# A minibinder against lumazine synthase

The target was 6,7-dimethyl-8-ribityllumazine synthase, an enzyme of riboflavin biosynthesis, from an Actinomycetota bacterium.

Target sequence: MHGPNDGLSNVKVDGSGMRFGILCATFNFDIVDALRIGAVQGFTNHGVAAKDIHTIWVPGAFELPVAALALAKSGKVDAVVALGAVIRGDTPHFEYVSGEAASGLQQAALQSGIHVAFGVLTVNTLQQALDRCGTEGNKGEEAAIGAIMTVQALKEIAAL

Starting 64-residue binder: FSRAEVEEMYELSKRLARKARRQPQWRKVFELVFNAMKKAVRDLGLEEEFADAIEEVERIYRGQ

The site comprised a helical stretch of the target from Phe29 to Gln41, another carrying Leu126, Gln127 and Leu130, and a loop including Cys133, Gly134 and Thr135. The binder faced it with its N-terminal Phe1 and its first two helices.

All structures and binding verdicts here came from computation, not experiment. Each mutant was made from, and compared with, the best design up to that point, called the incumbent.

## The second helix

The mutant p.Gln25Ile scored above the starting design and became the incumbent. In the binder's second helix, Gln25 had rested against target Leu130, whereas isoleucine also reached Leu126 and Gln127. A branched hydrocarbon probably suited this leucine-rich patch better than a polar amide did.

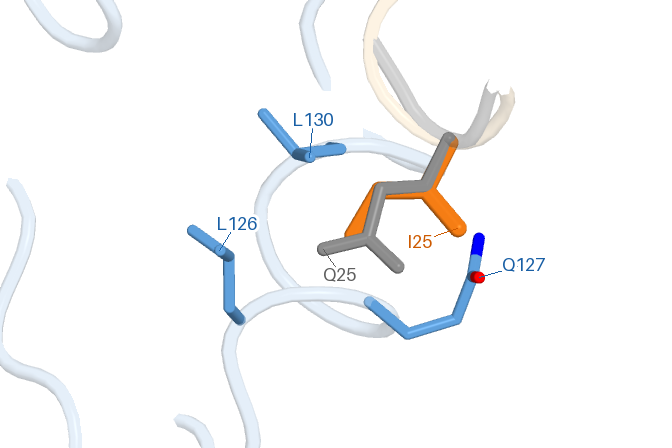
Close-up of p.Gln25Ile, with the old side chain gray, the new one orange, and target Leu126, Gln127 and Leu130 blue. Throughout, dashed lines are the polar contacts of just the one model drawn; the text counts only contacts that most of the models share.

With p.Glu31Tyr, further along that helix, the modelled interaction got weaker, and the mutation was dropped. Glutamate and tyrosine alike only grazed target Thr135. The ring found no new partner, but the contacts did not explain the decline.

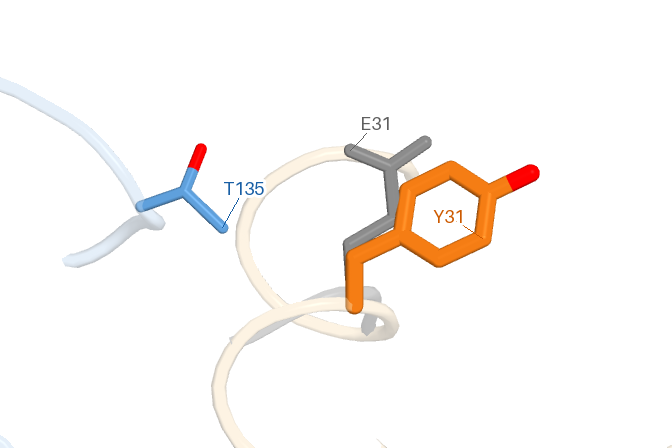
The p.Glu31Tyr mutation beside target Thr135.

The p.Val29Leu mutant was predicted to bind far more weakly. Leucine kept the valine's contacts with target Leu130 and Cys133, but nearby binder Lys28 lost its backbone hydrogen bond to Thr135, and binder Leu32 left Ala34. In the first helix, Glu8 replaced Glu5 as the partner of target Arg36, and Arg15 met target Phe29. The longer side chain may have displaced the binder from a snug fit, so valine stayed.

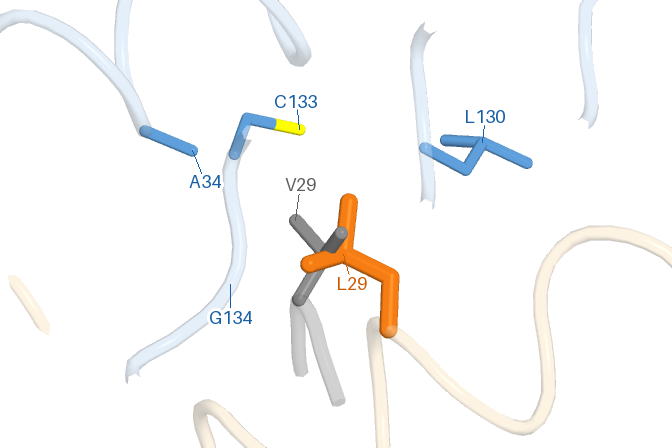
The p.Val29Leu mutation with target Ala34, Leu130, Cys133 and Gly134.

## The paired helices and the N-terminus

The combination p.Glu5Ala/p.Leu16Ala/p.Ile25Val/p.Leu32Arg scored far below the incumbent and could not be placed reliably on the target. In the incumbent's first helix, Glu5 formed a salt bridge with target Arg36 and Leu16 brushed Asp30. In the second, Ile25 covered the leucine patch and Leu32 lay against Ala34, Gly134 and Thr135. Removing an acid, trimming hydrophobic groups and adding a charge at a packed position could each have hurt.

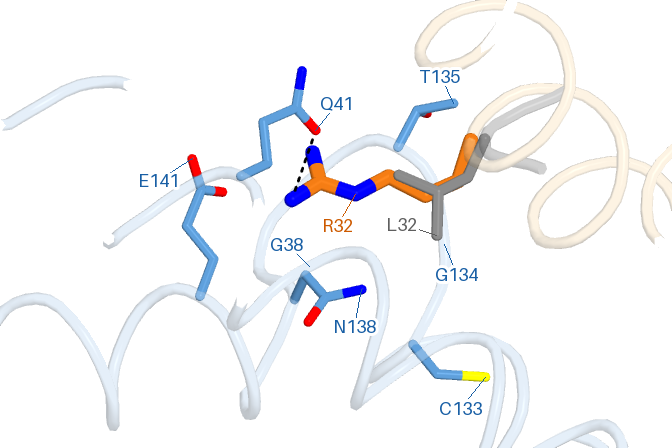
The p.Leu32Arg mutation with target residues including Gln41, Gly134, Thr135 and Glu141.

For p.Lys19Arg/p.Ile25Glu/p.Leu32Asn/p.Ile54Val, the modelled interaction became much weaker. Arg19 preserved the first helix's salt bridge to target Asp30, and position 54, in the third helix, stayed off the interface. Glu25, however, kept only Leu130, and Asn32 lost Ala34. Binder Arg15 gained target Phe29, while Lys28 lost its backbone hydrogen bond. Polar groups at the packing positions 25 and 32 were plausible causes, though neither was tested alone.

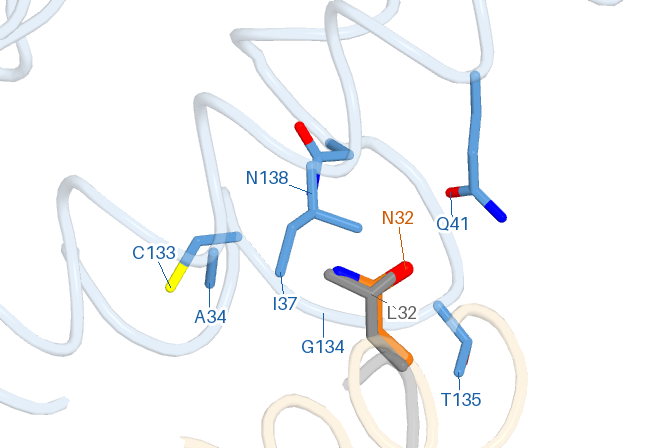
The p.Leu32Asn mutation with target residues including Ala34, Gly134 and Thr135.

At the N-terminus, p.Phe1His was predicted to bind much more weakly and was discarded. Phenylalanine had lain on target Ile37 and Val40, while histidine merely skimmed Val40 and Ala50, and the salt bridge from binder Glu5 to Arg36 disappeared. In this background, the smaller, more polar ring apparently found nothing to replace the hydrophobic packing.

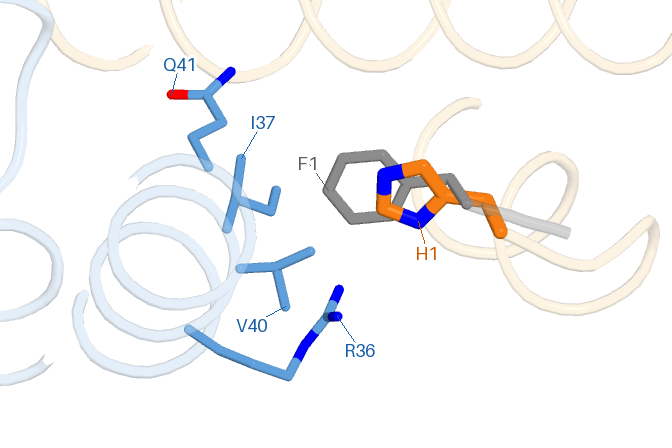
The p.Phe1His mutation with target Arg36, Ile37, Val40 and Gln41.

In the first helix, p.Glu8Gly scored above the incumbent and replaced it. Neither residue made a lasting contact with the target, and glycine usually destabilizes helices, so the gain had no evident structural explanation.

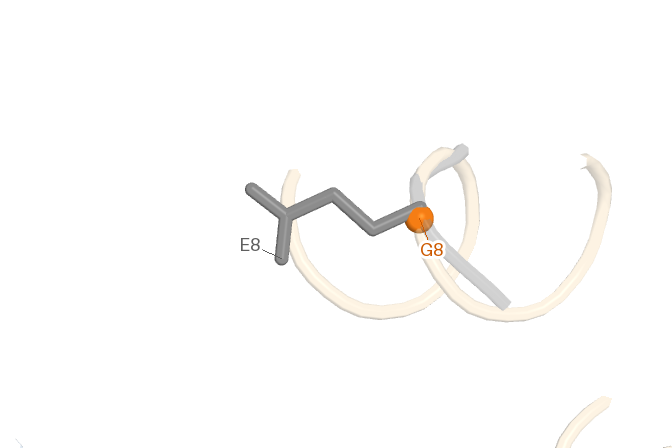
The p.Glu8Gly mutation, with no target residue near enough to be drawn.

## Binder position 32 and its surroundings

The mutant p.Ser2Asp/p.Glu31Leu/p.Leu32Phe/p.Met37Phe was predicted to bind more tightly, and all four mutations were carried forward. Phe32 kept target Gly134 and Thr135 and exchanged Ala34 for Ile37 and Gln41, spanning the target's helix and loop. Binder Asp2, near the N-terminus, and Leu31 and Phe37, in the second helix, had no persistent partners. Binder Arg15 and Leu16 settled against target Phe29 and Asp30, respectively. This mutant alone could not apportion the credit.

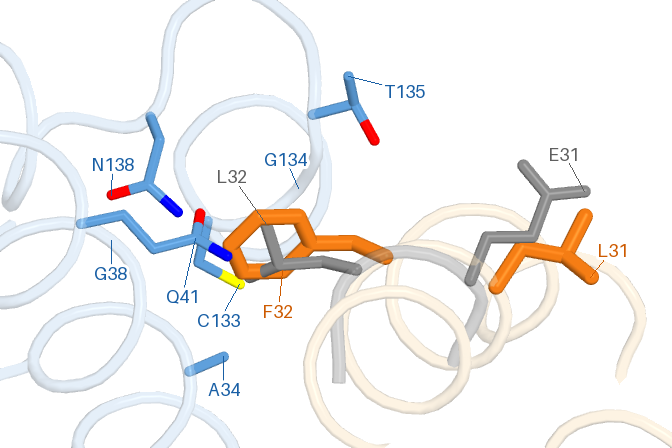
The p.Leu32Phe and p.Glu31Leu mutations with target residues including Gln41, Gly134 and Thr135.

With p.Phe1His/p.Leu12Lys/p.Leu16Gln/p.Phe32Met, the modelled interaction weakened sharply, and no dependable binding arrangement emerged. The mutations removed the phenylalanines that met target Ile37 and Gln41, along with the first-helix leucines lying over Asp30 and, for Leu12, Asp33. Lysine might have complemented those acids, but any such benefit seemed outweighed by the combined loss of hydrophobic surface.

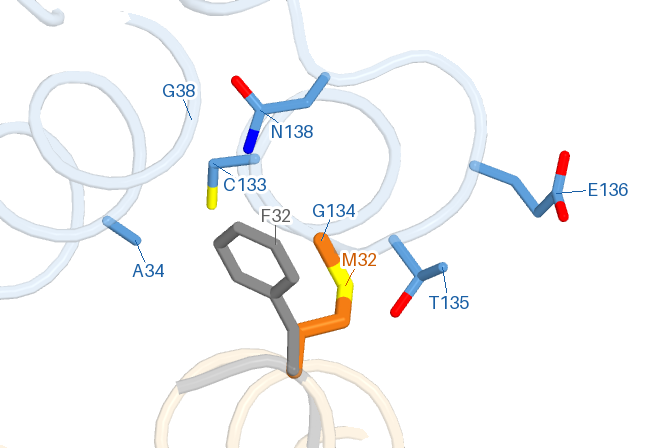
The p.Phe32Met mutation, with the mutant overlaid on the earlier design's pose, near target Ala34, Gly134 and Thr135.

The p.Met9Arg/p.Leu12Ala/p.Leu16Met/p.Phe32Leu mutant scored well below the incumbent, a large drop. In the first helix, Met9 had packed against target Ile37, whereas arginine brought a positive charge close to Arg36. Ala12 scarcely reached Asp33, though Met16 held on to Asp30. Leu32 gained Ala34 but lost Gln41; binder Phe1 also lost Ile37 and Gln41, and Ile25 lost Gln127. Repulsion and thinner packing probably both contributed.

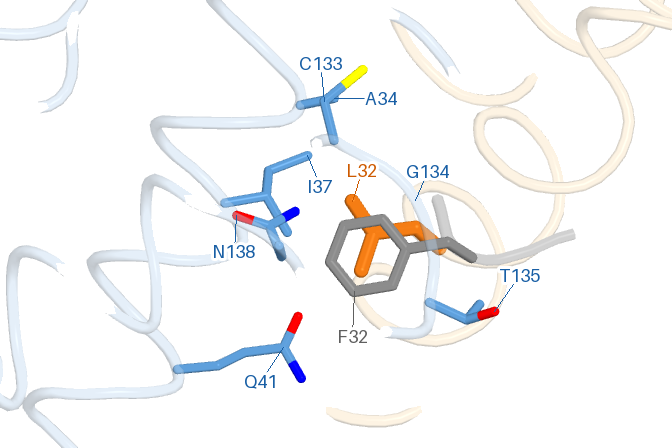
The p.Phe32Leu mutation from this combination, with target Ala34, Ile37, Gln41, Gly134 and Thr135.

On its own, p.Phe32Leu was predicted to bind more weakly. Leucine touched target Ala34, Gly134 and Thr135 but gave up Ile37 and Gln41, and binder Arg15 slipped off Phe29. This reversion isolated a benefit of Phe32, whose broader ring seemed better able to bridge helix and loop.

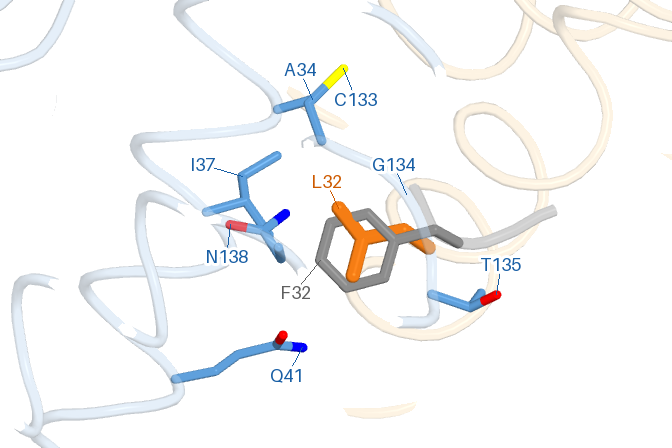
The single p.Phe32Leu mutation with target Ala34, Ile37, Gln41, Gly134 and Thr135.

The larger ring of p.Phe32Trp scored below the incumbent. Tryptophan retained target Ile37 and Gly134 but traded Gln41 and Thr135 for Gly38 and Asn138, while neighbouring binder Val33 lost Ala34 and Ile37. The indole may have propped the second helix away from the target, and Phe32 remained.

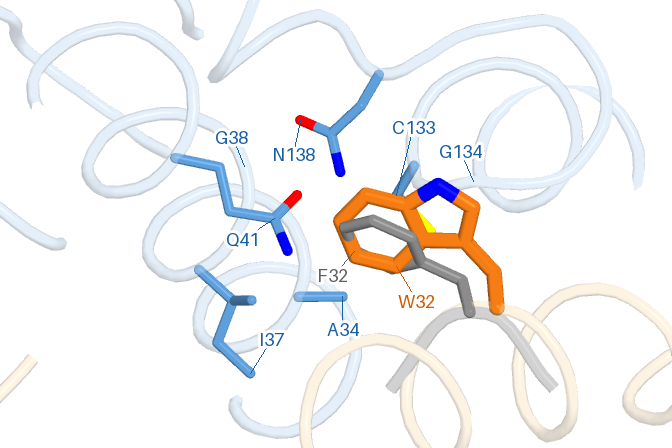
The p.Phe32Trp mutation with target residues including Ile37, Gly38, Gly134 and Asn138.

## Across the helical bundle

After p.Trp26Met, the modelled interaction was far weaker. From the second helix, Trp26 had touched target Asp30, Ile31, Leu126 and Leu130, linking both helical stretches of the site. Methionine retained only Leu130, and binder Phe32 lost Gln41. A slender, flexible chain apparently could not fill the space occupied by the flat indole.

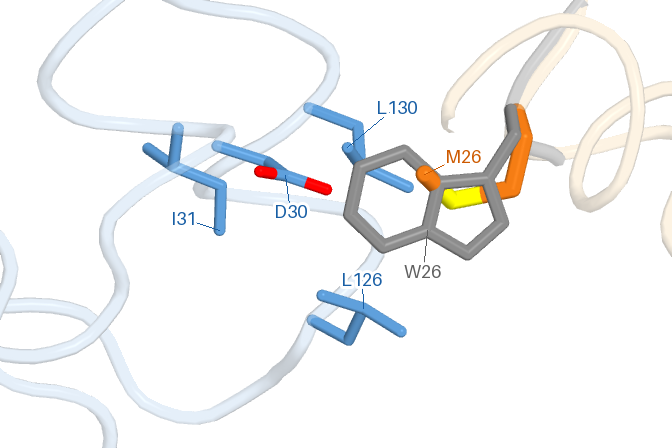
The p.Trp26Met mutation with target Asp30, Ile31, Leu126 and Leu130.

In the third helix, p.Asp52Glu scored about level with the incumbent and was not adopted. Neither acid engaged the target steadily, which fitted the indifference to a slightly longer chain of the same charge.

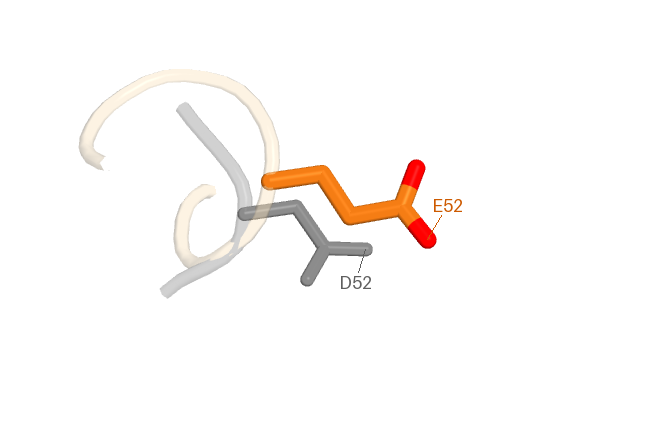
The p.Asp52Glu mutation, too distant from the target for any of its residues to appear.

The mutant p.Phe1Trp/p.Leu16Lys/p.Phe32Gln/p.Ala36Gly was predicted to bind far more weakly, and its position on the target was uncertain. It altered Phe1 on target Ile37, Val40 and Gln41, Leu16 on Asp30, the bridging Phe32, and second-helix Ala36, which had just grazed Ile37 and Gln41. Losing the ring at 32 while adding a helix-loosening glycine nearby may have mattered, but the effects could not be separated.

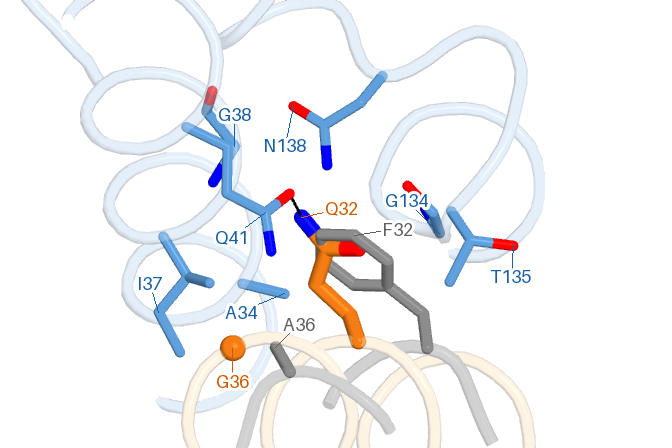
The p.Phe32Gln and p.Ala36Gly mutations with target residues including Ile37, Gln41, Gly134 and Thr135.

With p.Phe1His/p.Leu12Ala/p.Leu16Gln/p.Phe32Tyr, the modelled interaction was essentially unchanged, and the incumbent stood. His1 left the hydrophobic patch but hydrogen-bonded to target Gln41 and Thr44. Gln16 bonded to the backbone of Asp30, while Ala12 made only glancing contact. Tyr32 lay against Gly38, Gly134, Thr135 and Asn138 and hydrogen-bonded to Glu141.

Elsewhere, binder Arg15 gained a salt bridge to target Asp33, Lys19 packed against Asp30, and Lys28 regained its backbone bond to Thr135, while Ile25 lost Gln127 and Trp26 lost Leu126. New polar contacts seemed to offset lost packing, suggesting that the cost of His1 depended on the accompanying residues.

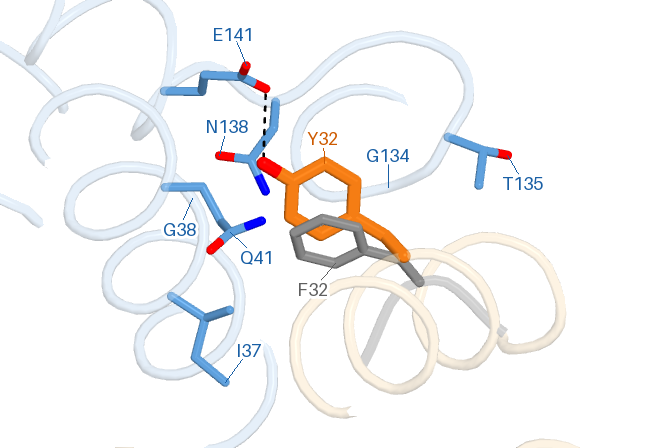
The p.Phe32Tyr mutation with target residues including Gly38, Gly134, Asn138 and Glu141.

The p.Ala36Met mutant scored below the incumbent. Methionine packed against target Ile37 and Gln41, which alanine had hardly reached, but binder Phe1 and Phe32 both lost Gln41. The added bulk probably competed for a surface the rings already served.

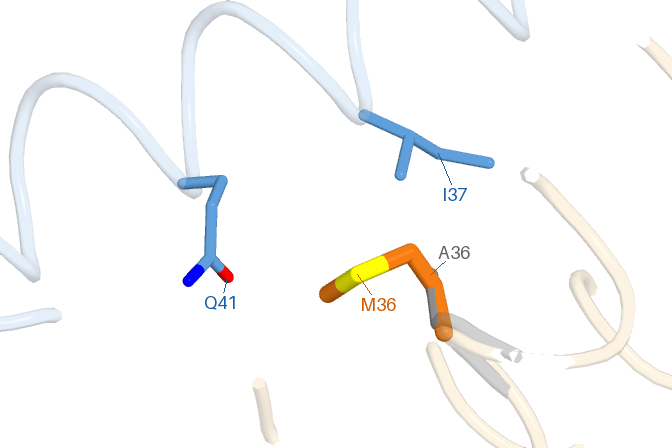
The p.Ala36Met mutation with target Ile37 and Gln41.

In the first helix, p.Leu16Phe was predicted to bind more weakly. The ring touched target Asp30 as leucine had, yet binder Arg15 lost Phe29, Trp26 lost Ile31 and Phe32 lost Gln41. It may have crowded its neighbours without offering anything new, so leucine was kept.

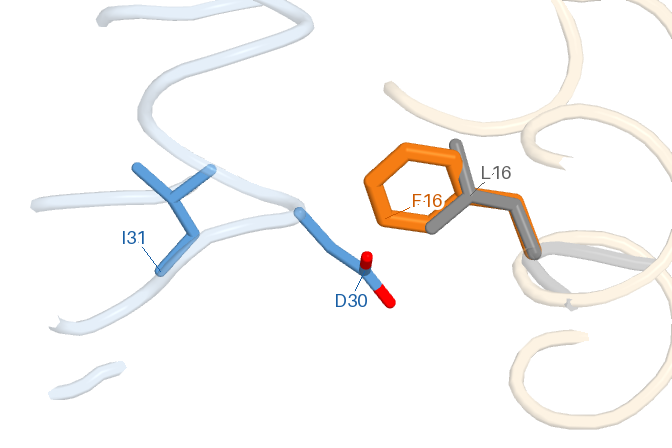
The p.Leu16Phe mutation with target Asp30 and Ile31.

## The whole interface

The best design was p.Ser2Asp/p.Glu8Gly/p.Gln25Ile/p.Glu31Leu/p.Leu32Phe/p.Met37Phe. It scored far above the starting binder, and its interface was predicted with confidence.

Final sequence: FDRAEVEGMYELSKRLARKARRQPIWRKVFLFVFNAFKKAVRDLGLEEEFADAIEEVERIYRGQ

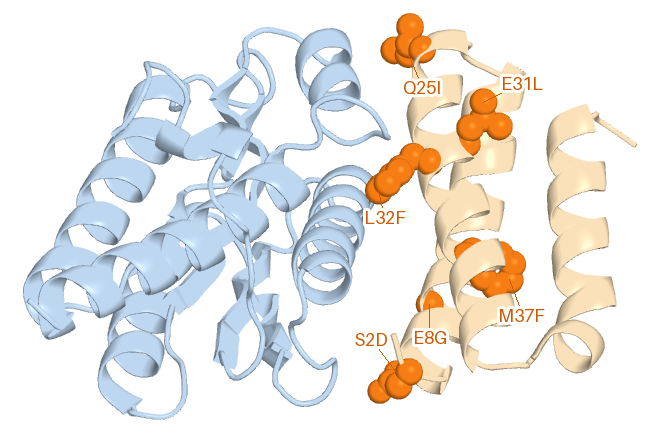
The final complex, with the target pale blue, the binder pale orange, and side chains that differ from the start as orange spheres.

The predictions favored closely fitted hydrophobic side chains along the binder's second helix: isoleucine at 25 against target Leu126 and Leu130, tryptophan at 26 reaching across to Ile31, compact valine at 29 against Leu130 and Cys133, and phenylalanine at 32 between Ile37 and the Gly134 loop. Binder Phe1 was preferred over target Ile37 and Val40, with Met9 and Val33 also meeting Ile37. His1 and Tyr32 broke even only within a combination that added hydrogen bonds.

Along the first helix, the favored design matched the target's charges, with Glu5 opposite Arg36 and Arg15 and Lys19 opposite Asp30, while Leu12 and Leu16 supplied packing. These salt bridges were never tested by single mutations.

The predictions argued against extra bulk as in Phe16, Leu29, Trp32 or Met36, against tyrosine at 31, and against shrinking Trp26 or Phe32. Less certainly, since the evidence came from combined mutations, they also disfavored a positive charge beside target Arg36 and charged or small polar side chains at binder positions 25 and 32.